# Substitutions in a minibinder against an Amycolatopsis GYD domain-containing protein

The starting design is an 88-residue minibinder that rests its third and fourth helices against a GYD domain-containing protein from Amycolatopsis. All structures and binding outcomes described here are computed, not measured.

Target sequence: MPTYRVLVNGKFDHPDADTRARLMAGLDRHQAIGFTEDGLLTYSAHLGAFTFRVTLVGEEERDVLDEAELKVMELLDAKGYPYRDVAGKATCMDDIKIRRR

Starting design: SIDDLLRELIEQHEKAKEEFKKYAKKNGLSEEEAAQTRKGKLILKLIAVFGLSIGRVRAAIASGNTRPVIQLAEKLISMFKRFAARLQ

Computed backbone of the complex, before any changes:
């Protein structure tokens, strides 16, 4: 069963002052870079763009992409963080291991 | 308009619930069995995010701050339409 690393990019969509304060308060917890099963949300003090990195297993890349995007959307919705331009890119880890020149 | 977007979001949420039932029936599964499959779990997560998004759009209308939710709703609707097409 294929394993994918999915990198989801997005942008915060005009967070108000209260939301910006909450995002800044969480900044230290959103500096890690890496792929986990639950996913890691990363953003900078600019509060412009974010990246979400997740490791997922699935038979179809499109389903894996949809799952990753839904995961970050659900996480952001739960915190009330407005977002736009969410788009994922999946890398099949099995293809990397198999594909050599 | 935001009212039209909310109406469509609610409609697509109901269609997603119907797609889950169709998926189960097409594959000869009970709904409980379908919920254990990978595609079934993905449909159910989409249904859950639709529900959260409807709540957020309603709250945004009530507060008068609708800008943050428009792209969210458009993204979910587009994602469901593509996914439903793959299930046909």

The site centers on an acidic target helix. Binder Leu46, Val49, Leu76 and Met79 cover its nonpolar patch, Leu70 and Met73. Around them, binder Lys39, Lys45, Arg56, Lys75, Arg82 and Arg86 form salt bridges with target carboxylates. Each variant carries substitutions in the binder and is compared with the reference, the best design up to that point.

## Leu72→Tyr

Taken on its own, Leu72→Tyr is predicted to disfavor binding. Both side chains rest against target Tyr83, and binder Lys75 gains packing with target Val86, so the contacts do not explain the loss.

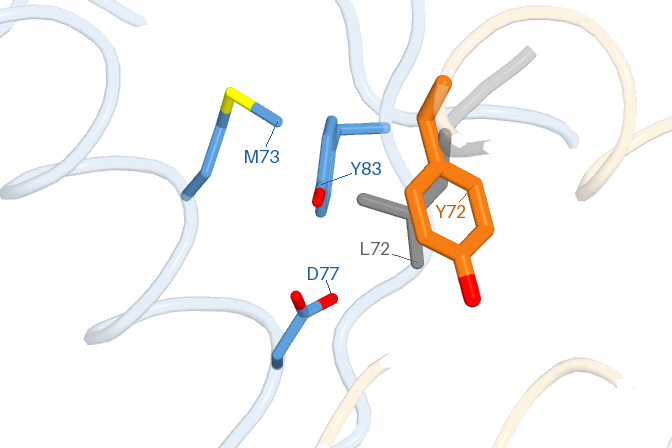
Leu72→Tyr, with the old side chain gray, the new one orange, and target Met73, Asp77 and Tyr83 blue. Dashes in these pictures mark polar contacts in a single prediction; only those that persist from model to model count as bonds in the text.

## Lys75→Tyr/Met79→Asn

Our model estimates that Lys75→Tyr/Met79→Asn diminishes binding. Tyr75 trades a salt bridge with target Glu69 for packing along target Tyr83, Arg84 and Asp85. The shorter, polar Asn79 gives up methionine's contacts with target Asp66 and Leu70. The binder shifts, and its Lys39 separates from target Asp63.

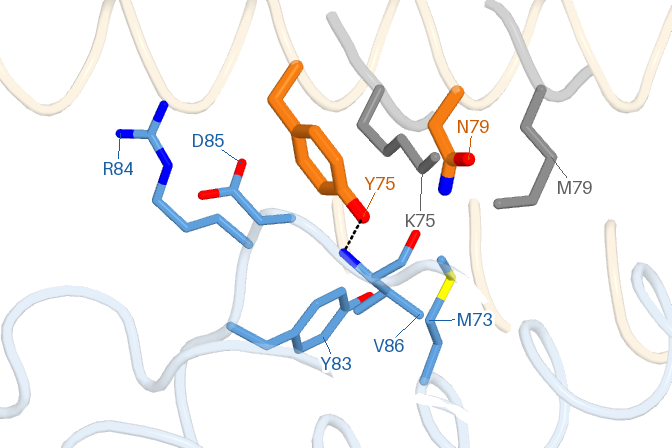
Lys75→Tyr/Met79→Asn near target Met73 and Tyr83 through Val86, with the old binder superimposed on the new pose.

## Arg56→Asn/Lys75→Tyr

By the model's reckoning, the Arg56→Asn/Lys75→Tyr variant is a much stronger binder than the reference. Asn56 loses the salt bridge to target Asp77, while Tyr75 replaces the bridge to target Glu69 with a hydrogen bond and stays against target Met73. Binder Leu52 gains contact with target Glu74. Tyrosine's ring and hydroxyl may suit this mixed nonpolar and acidic surface, but neither substitution is isolated. Both are carried forward.

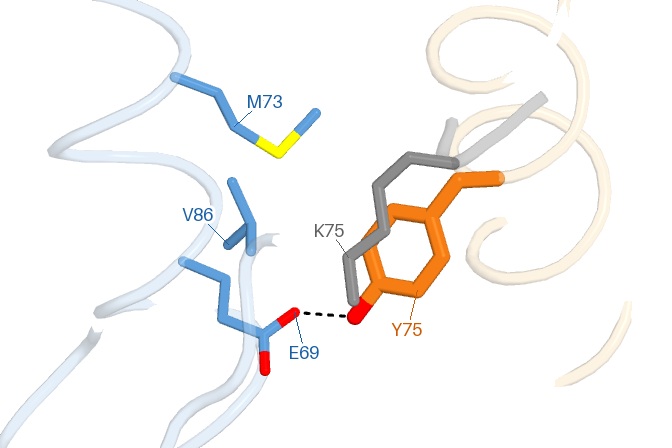
Lys75→Tyr with target Glu69, Met73 and Val86.

## Val49→Met/Pro68→Tyr

Taken as a pair, Val49→Met/Pro68→Tyr is predicted to disfavor binding strongly. Met49 keeps valine's contacts with target Leu70, Met73 and Glu74, and Tyr68 reaches target Pro82, whereas proline only grazes target Asp13. Binder Leu52 loses target Glu74 and Asp77, suggesting that added bulk holds part of the interface apart.

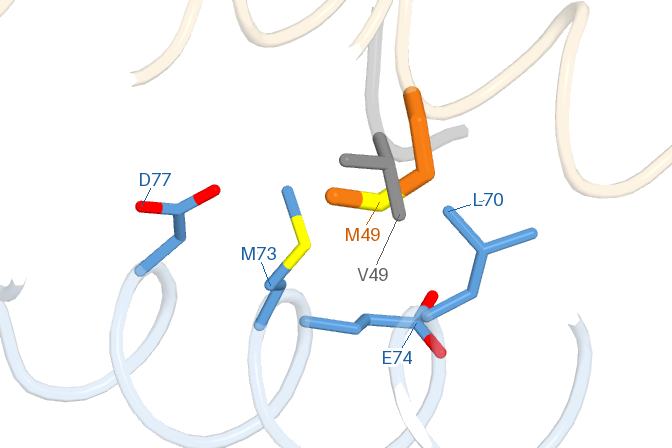
Val49→Met with target Leu70, Met73, Glu74 and Asp77.

## Gln71→Arg/Arg86→Tyr

Our model estimates that Gln71→Arg/Arg86→Tyr sharply diminishes binding. In the reference, Gln71 brushes target Arg84 and Asp85, and Arg86 pairs with target Asp63 and Asp66. The variant cannot be placed reliably on the target, leaving no new contacts to interpret.

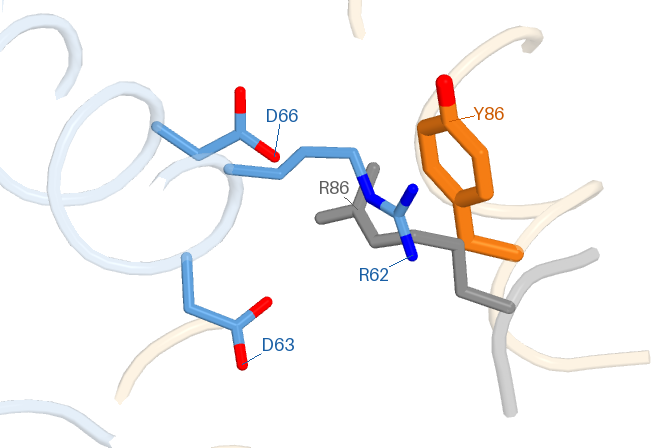
Arg86→Tyr with target Arg62, Asp63 and Asp66.

## Arg38→Leu

By the model's reckoning, the Arg38→Leu variant binds about as well as the reference. Leucine keeps the contact with target Met1 but loses the packing and backbone hydrogen bond at target Val57, which therefore seem dispensable.

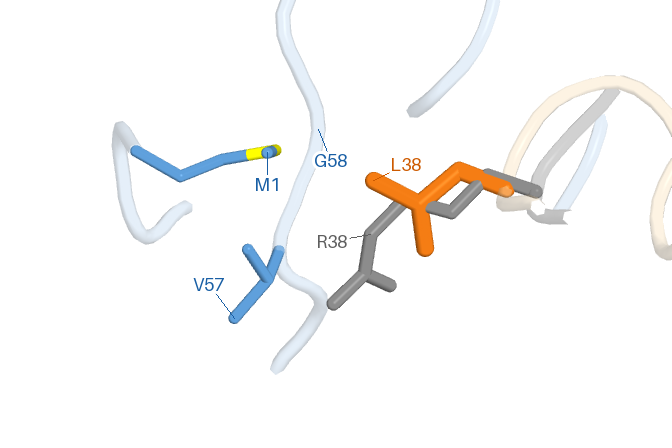
Arg38→Leu with target Met1, Val57 and Gly58.

## Leu42→Tyr

On its own, Leu42→Tyr is predicted to disfavor binding strongly. Leucine fits against target Asp63, Asp66 and Glu67, whereas tyrosine yields no dependable arrangement of the complex. Its ring may be too large to lie so close to the target helix.

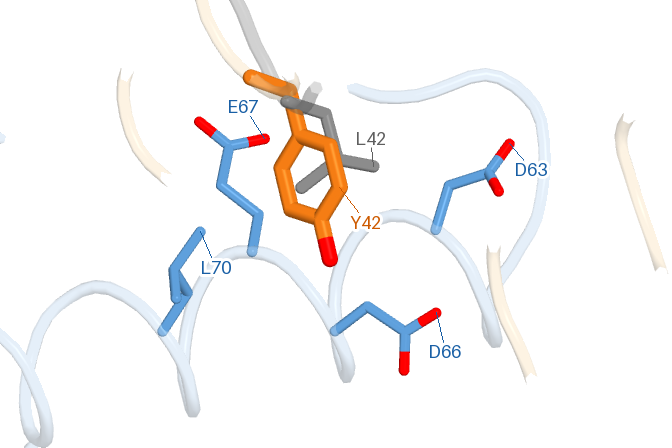
Leu42→Tyr with target Asp63, Asp66, Glu67 and Leu70.

## Leu46→Phe

Our model estimates that Leu46→Phe boosts binding. Both residues contact target Leu70, but the broader aromatic side chain plausibly buries more of this nonpolar surface. Phe46 joins the reference.

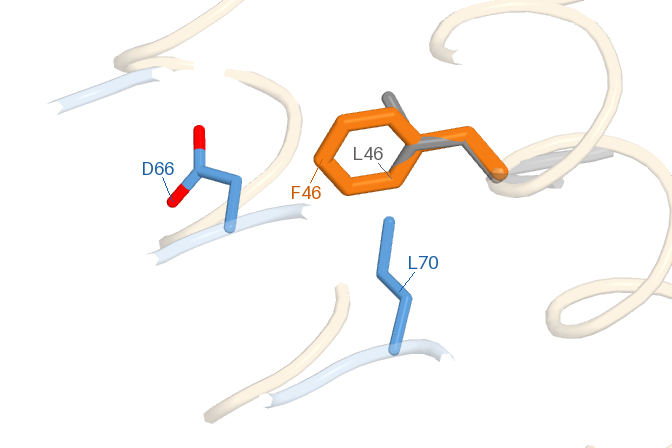
Leu46→Phe with target Asp66 and Leu70.

## Phe46→Leu/Pro68→His

By the model's reckoning, the Phe46→Leu/Pro68→His variant is a much weaker binder than the reference. Leu46 still meets target Leu70, His68 leans on target Pro82, and binder Leu42 loses target Asp66. Reversing the previous gain probably explains part of the drop. Replacing the compact, rigid Pro68 may add to it, since the Tyr68 variant also fares poorly.

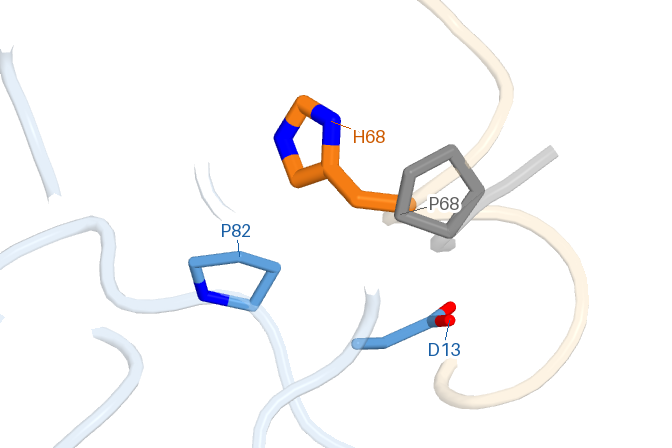
Pro68→His with target Asp13 and Pro82.

## Arg38→Lys/Ser53→Asp

Taken as a pair, Arg38→Lys/Ser53→Asp appears binding-neutral in the model. Lys38 preserves the interactions with target Val57 and exchanges contact with target Met1 for a salt bridge to target Glu67. Neither serine nor aspartate at binder position 53 engages the target consistently.

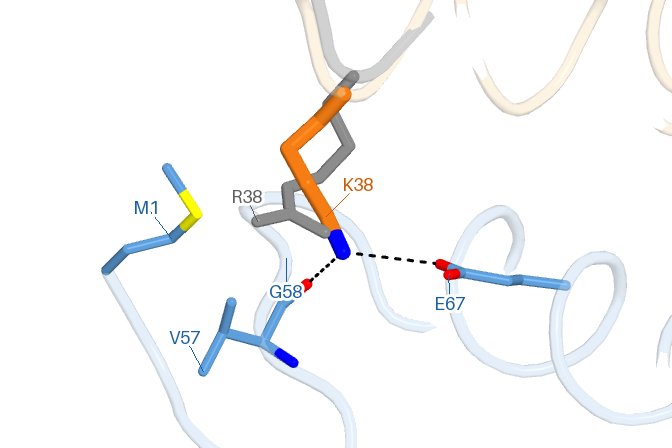
Arg38→Lys with target Met1, Val57, Gly58 and Glu67.

## Arg86→Tyr

Our model estimates that Arg86→Tyr leaves binding essentially unchanged. Tyrosine stays against target Arg62 but forfeits the salt bridges to target Asp63 and Asp66, and binder Lys39 loses target Glu60. Relief of repulsion from target Arg62 may compensate. This points to Gln71→Arg, or the combination, as the problem in Gln71→Arg/Arg86→Tyr, although the reference has since changed.

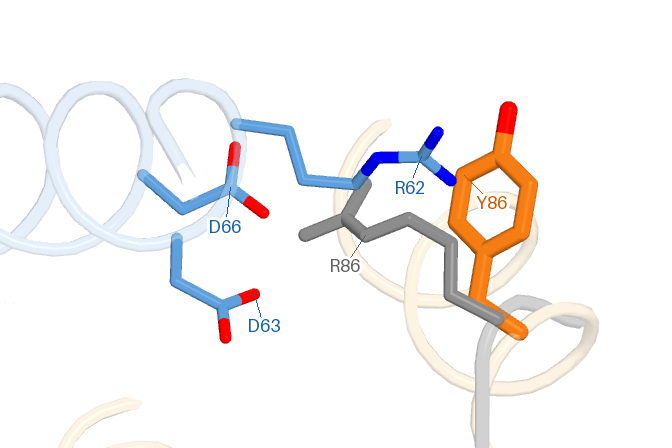
Arg86→Tyr beside target Arg62, Asp63 and Asp66.

## Leu76→Phe

By the model's reckoning, the Leu76→Phe variant is about as good a binder as the reference. Phe76 retains target Met73 and also reaches target Leu70, but binder Tyr75 loses its own contact with that methionine. The two changes may cancel.

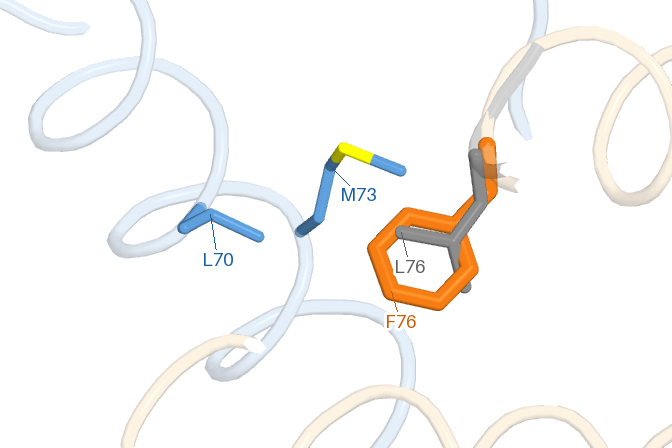
Leu76→Phe with target Leu70 and Met73.

## Ser53→Tyr/Met79→Arg

Taken as a pair, Ser53→Tyr/Met79→Arg is predicted to disfavor binding strongly. Tyr53 adds a hydrogen bond to target Tyr83, and Arg79 forms salt bridges with target Asp66 and Glu69. However, methionine's packing against target Leu70 disappears, as does that of binder Leu52 against target Glu74. The new polar interactions may not repay the lost packing and the cost of shedding water.

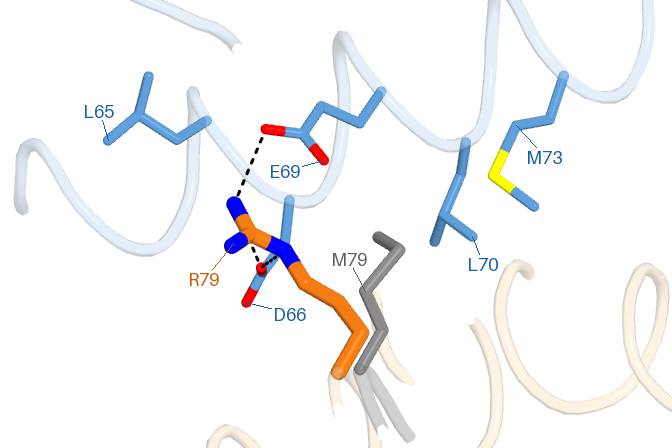
Met79→Arg with target Asp66, Glu69, Leu70 and Met73.

## Lys39→Ser/Ser53→Tyr

Our model estimates that Lys39→Ser/Ser53→Tyr greatly diminishes binding. Ser39 loses the salt bridges to target Glu60 and Asp63. Tyr53 reaches target Met73 and Tyr83, while binder Val49 and Tyr75 lose target Glu74 and Met73, respectively. Lost charge pairing and crowding by Tyr53 are both plausible causes.

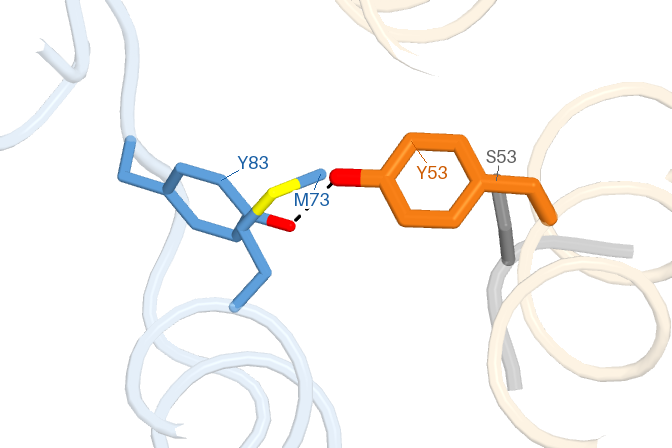
Ser53→Tyr with target Met73 and Tyr83.

## Leu52→Ile

By the model's reckoning, the Leu52→Ile variant is a weaker binder than the reference. Isoleucine keeps target Asp77 but loses target Glu74, perhaps because it branches nearer the backbone. Binder Asn56 and Tyr75 also lose hydrogen bonds to the target backbone, and binder Lys39 parts from target Glu60.

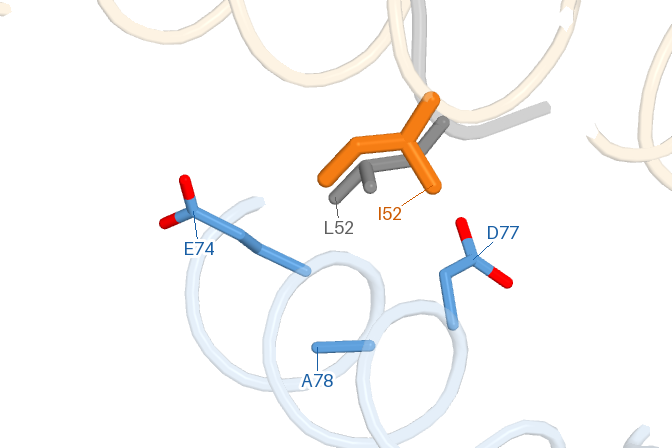
Leu52→Ile with target Glu74, Asp77 and Ala78.

## Ala48→Pro/Met79→Tyr

Taken as a pair, Ala48→Pro/Met79→Tyr is predicted to disfavor binding. Tyr79 hydrogen-bonds to target Asp66 and Glu69 but no longer covers target Leu70, and binder Tyr75 loses its bond to that glutamate. Pro48 drops alanine's marginal contact with target Glu74 and, lacking a backbone amide hydrogen, may distort the third helix.

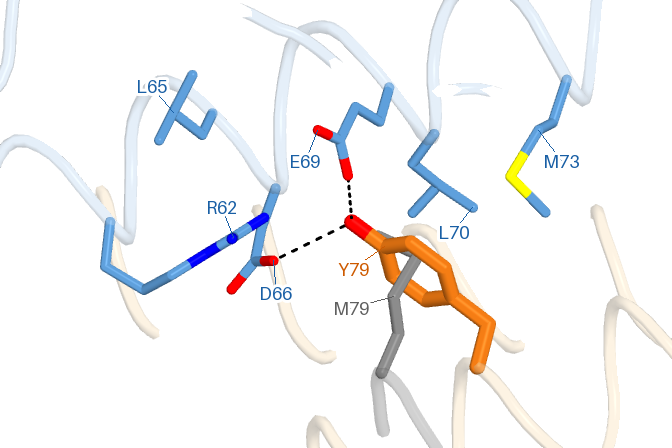
Met79→Tyr with target Asp66, Glu69, Leu70 and Met73.

## Arg38→Leu/Leu72→Pro

Our model estimates that Arg38→Leu/Leu72→Pro boosts binding. Leu38 again keeps only target Met1, and Pro72, like leucine, rests against target Tyr83. Because Arg38→Leu alone is neutral in an earlier reference, Pro72 is the likelier contributor. The contacts do not explain the gain, though a preference for a compact residue would also fit the Leu72→Tyr result. Both substitutions are carried forward.

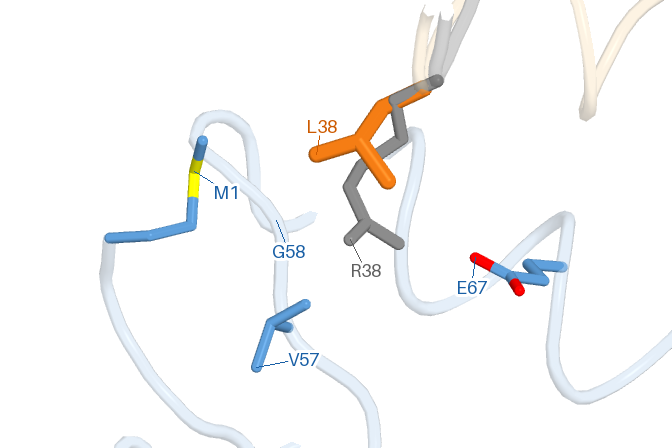
Arg38→Leu with target Met1, Val57, Gly58 and Glu67.

## Arg67→Asn/Arg86→Lys

By the model's reckoning, the Arg67→Asn/Arg86→Lys variant binds about as well as the reference. Asn67 gives up a salt bridge to target Asp13 and hydrogen bonds to the backbone of target Asp13 and His14. Lys86 keeps target Asp63, switches from target Asp66 to Glu60, and no longer sits beside target Arg62, although binder Arg82 now does. The lost loop contacts seem either minor or offset, and the reference is retained.

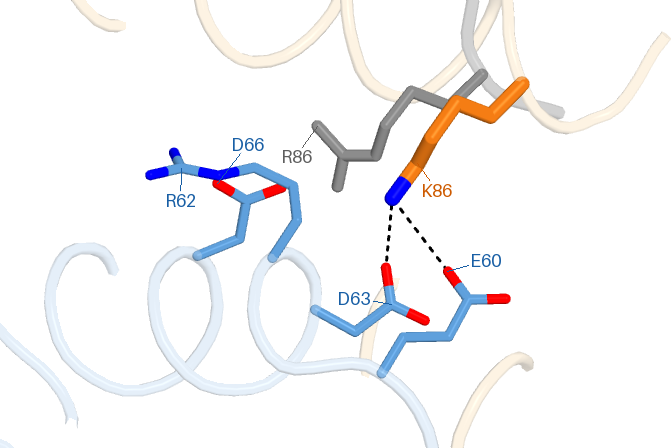
Arg86→Lys with target Glu60, Arg62, Asp63 and Asp66.

## The final design and what the target favors

The best design overall carries Arg38→Leu/Leu46→Phe/Arg56→Asn/Leu72→Pro/Lys75→Tyr. It is predicted to bind far better than the starting design, with a confidently modelled interface.

Final design: SIDDLLRELIEQHEKAKEEFKKYAKKNGLSEEEAAQTLKGKLILKFIAVFGLSIGNVRAAIASGNTRPVIQPAEYLISMFKRFAARLQ

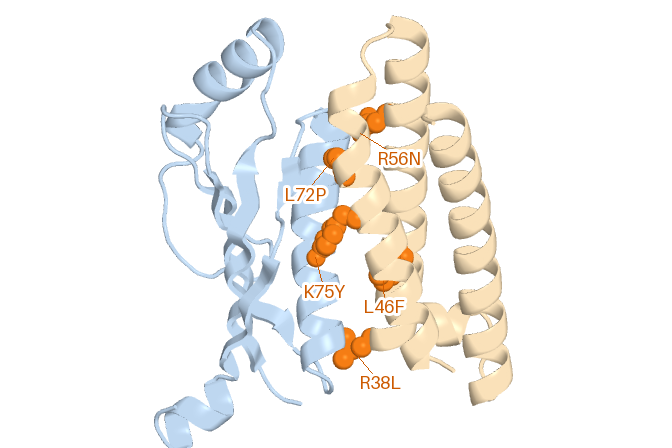
The final complex, with the target pale blue, the binder pale orange, and side chains that differ from the start as orange spheres.

The predictions favor nonpolar cover for target Leu70 and Met73, supplied by binder Phe46, Val49, Leu76 and Met79. Phenylalanine is preferred to leucine at binder position 46 and merely tolerated at 76. On either side, leucines at binder positions 42 and 52 suit the surface of the acidic helix.

Around this core, the favored design has Tyr75 hydrogen-bonded to target Glu69, together with Asn56 at the backbone of target Asp77. Compact binder Pro68 and Pro72 meet target Pro82 and Tyr83, and binder Lys39 offers a positive charge to target Glu60 and Asp63. Binder positions 38 and 86 accept both charged and uncharged residues.

The predictions argue against tyrosine at binder positions 42 and 72 and isoleucine at 52. Less certainly, because the evidence comes from paired substitutions, they disfavor proline at 48, larger residues at 49, 53 and 68, arginine at 71, and replacing Lys39 or Met79. Although the site is acidic, they favor preserving close packing over adding salt bridges or hydrogen bonds at its expense.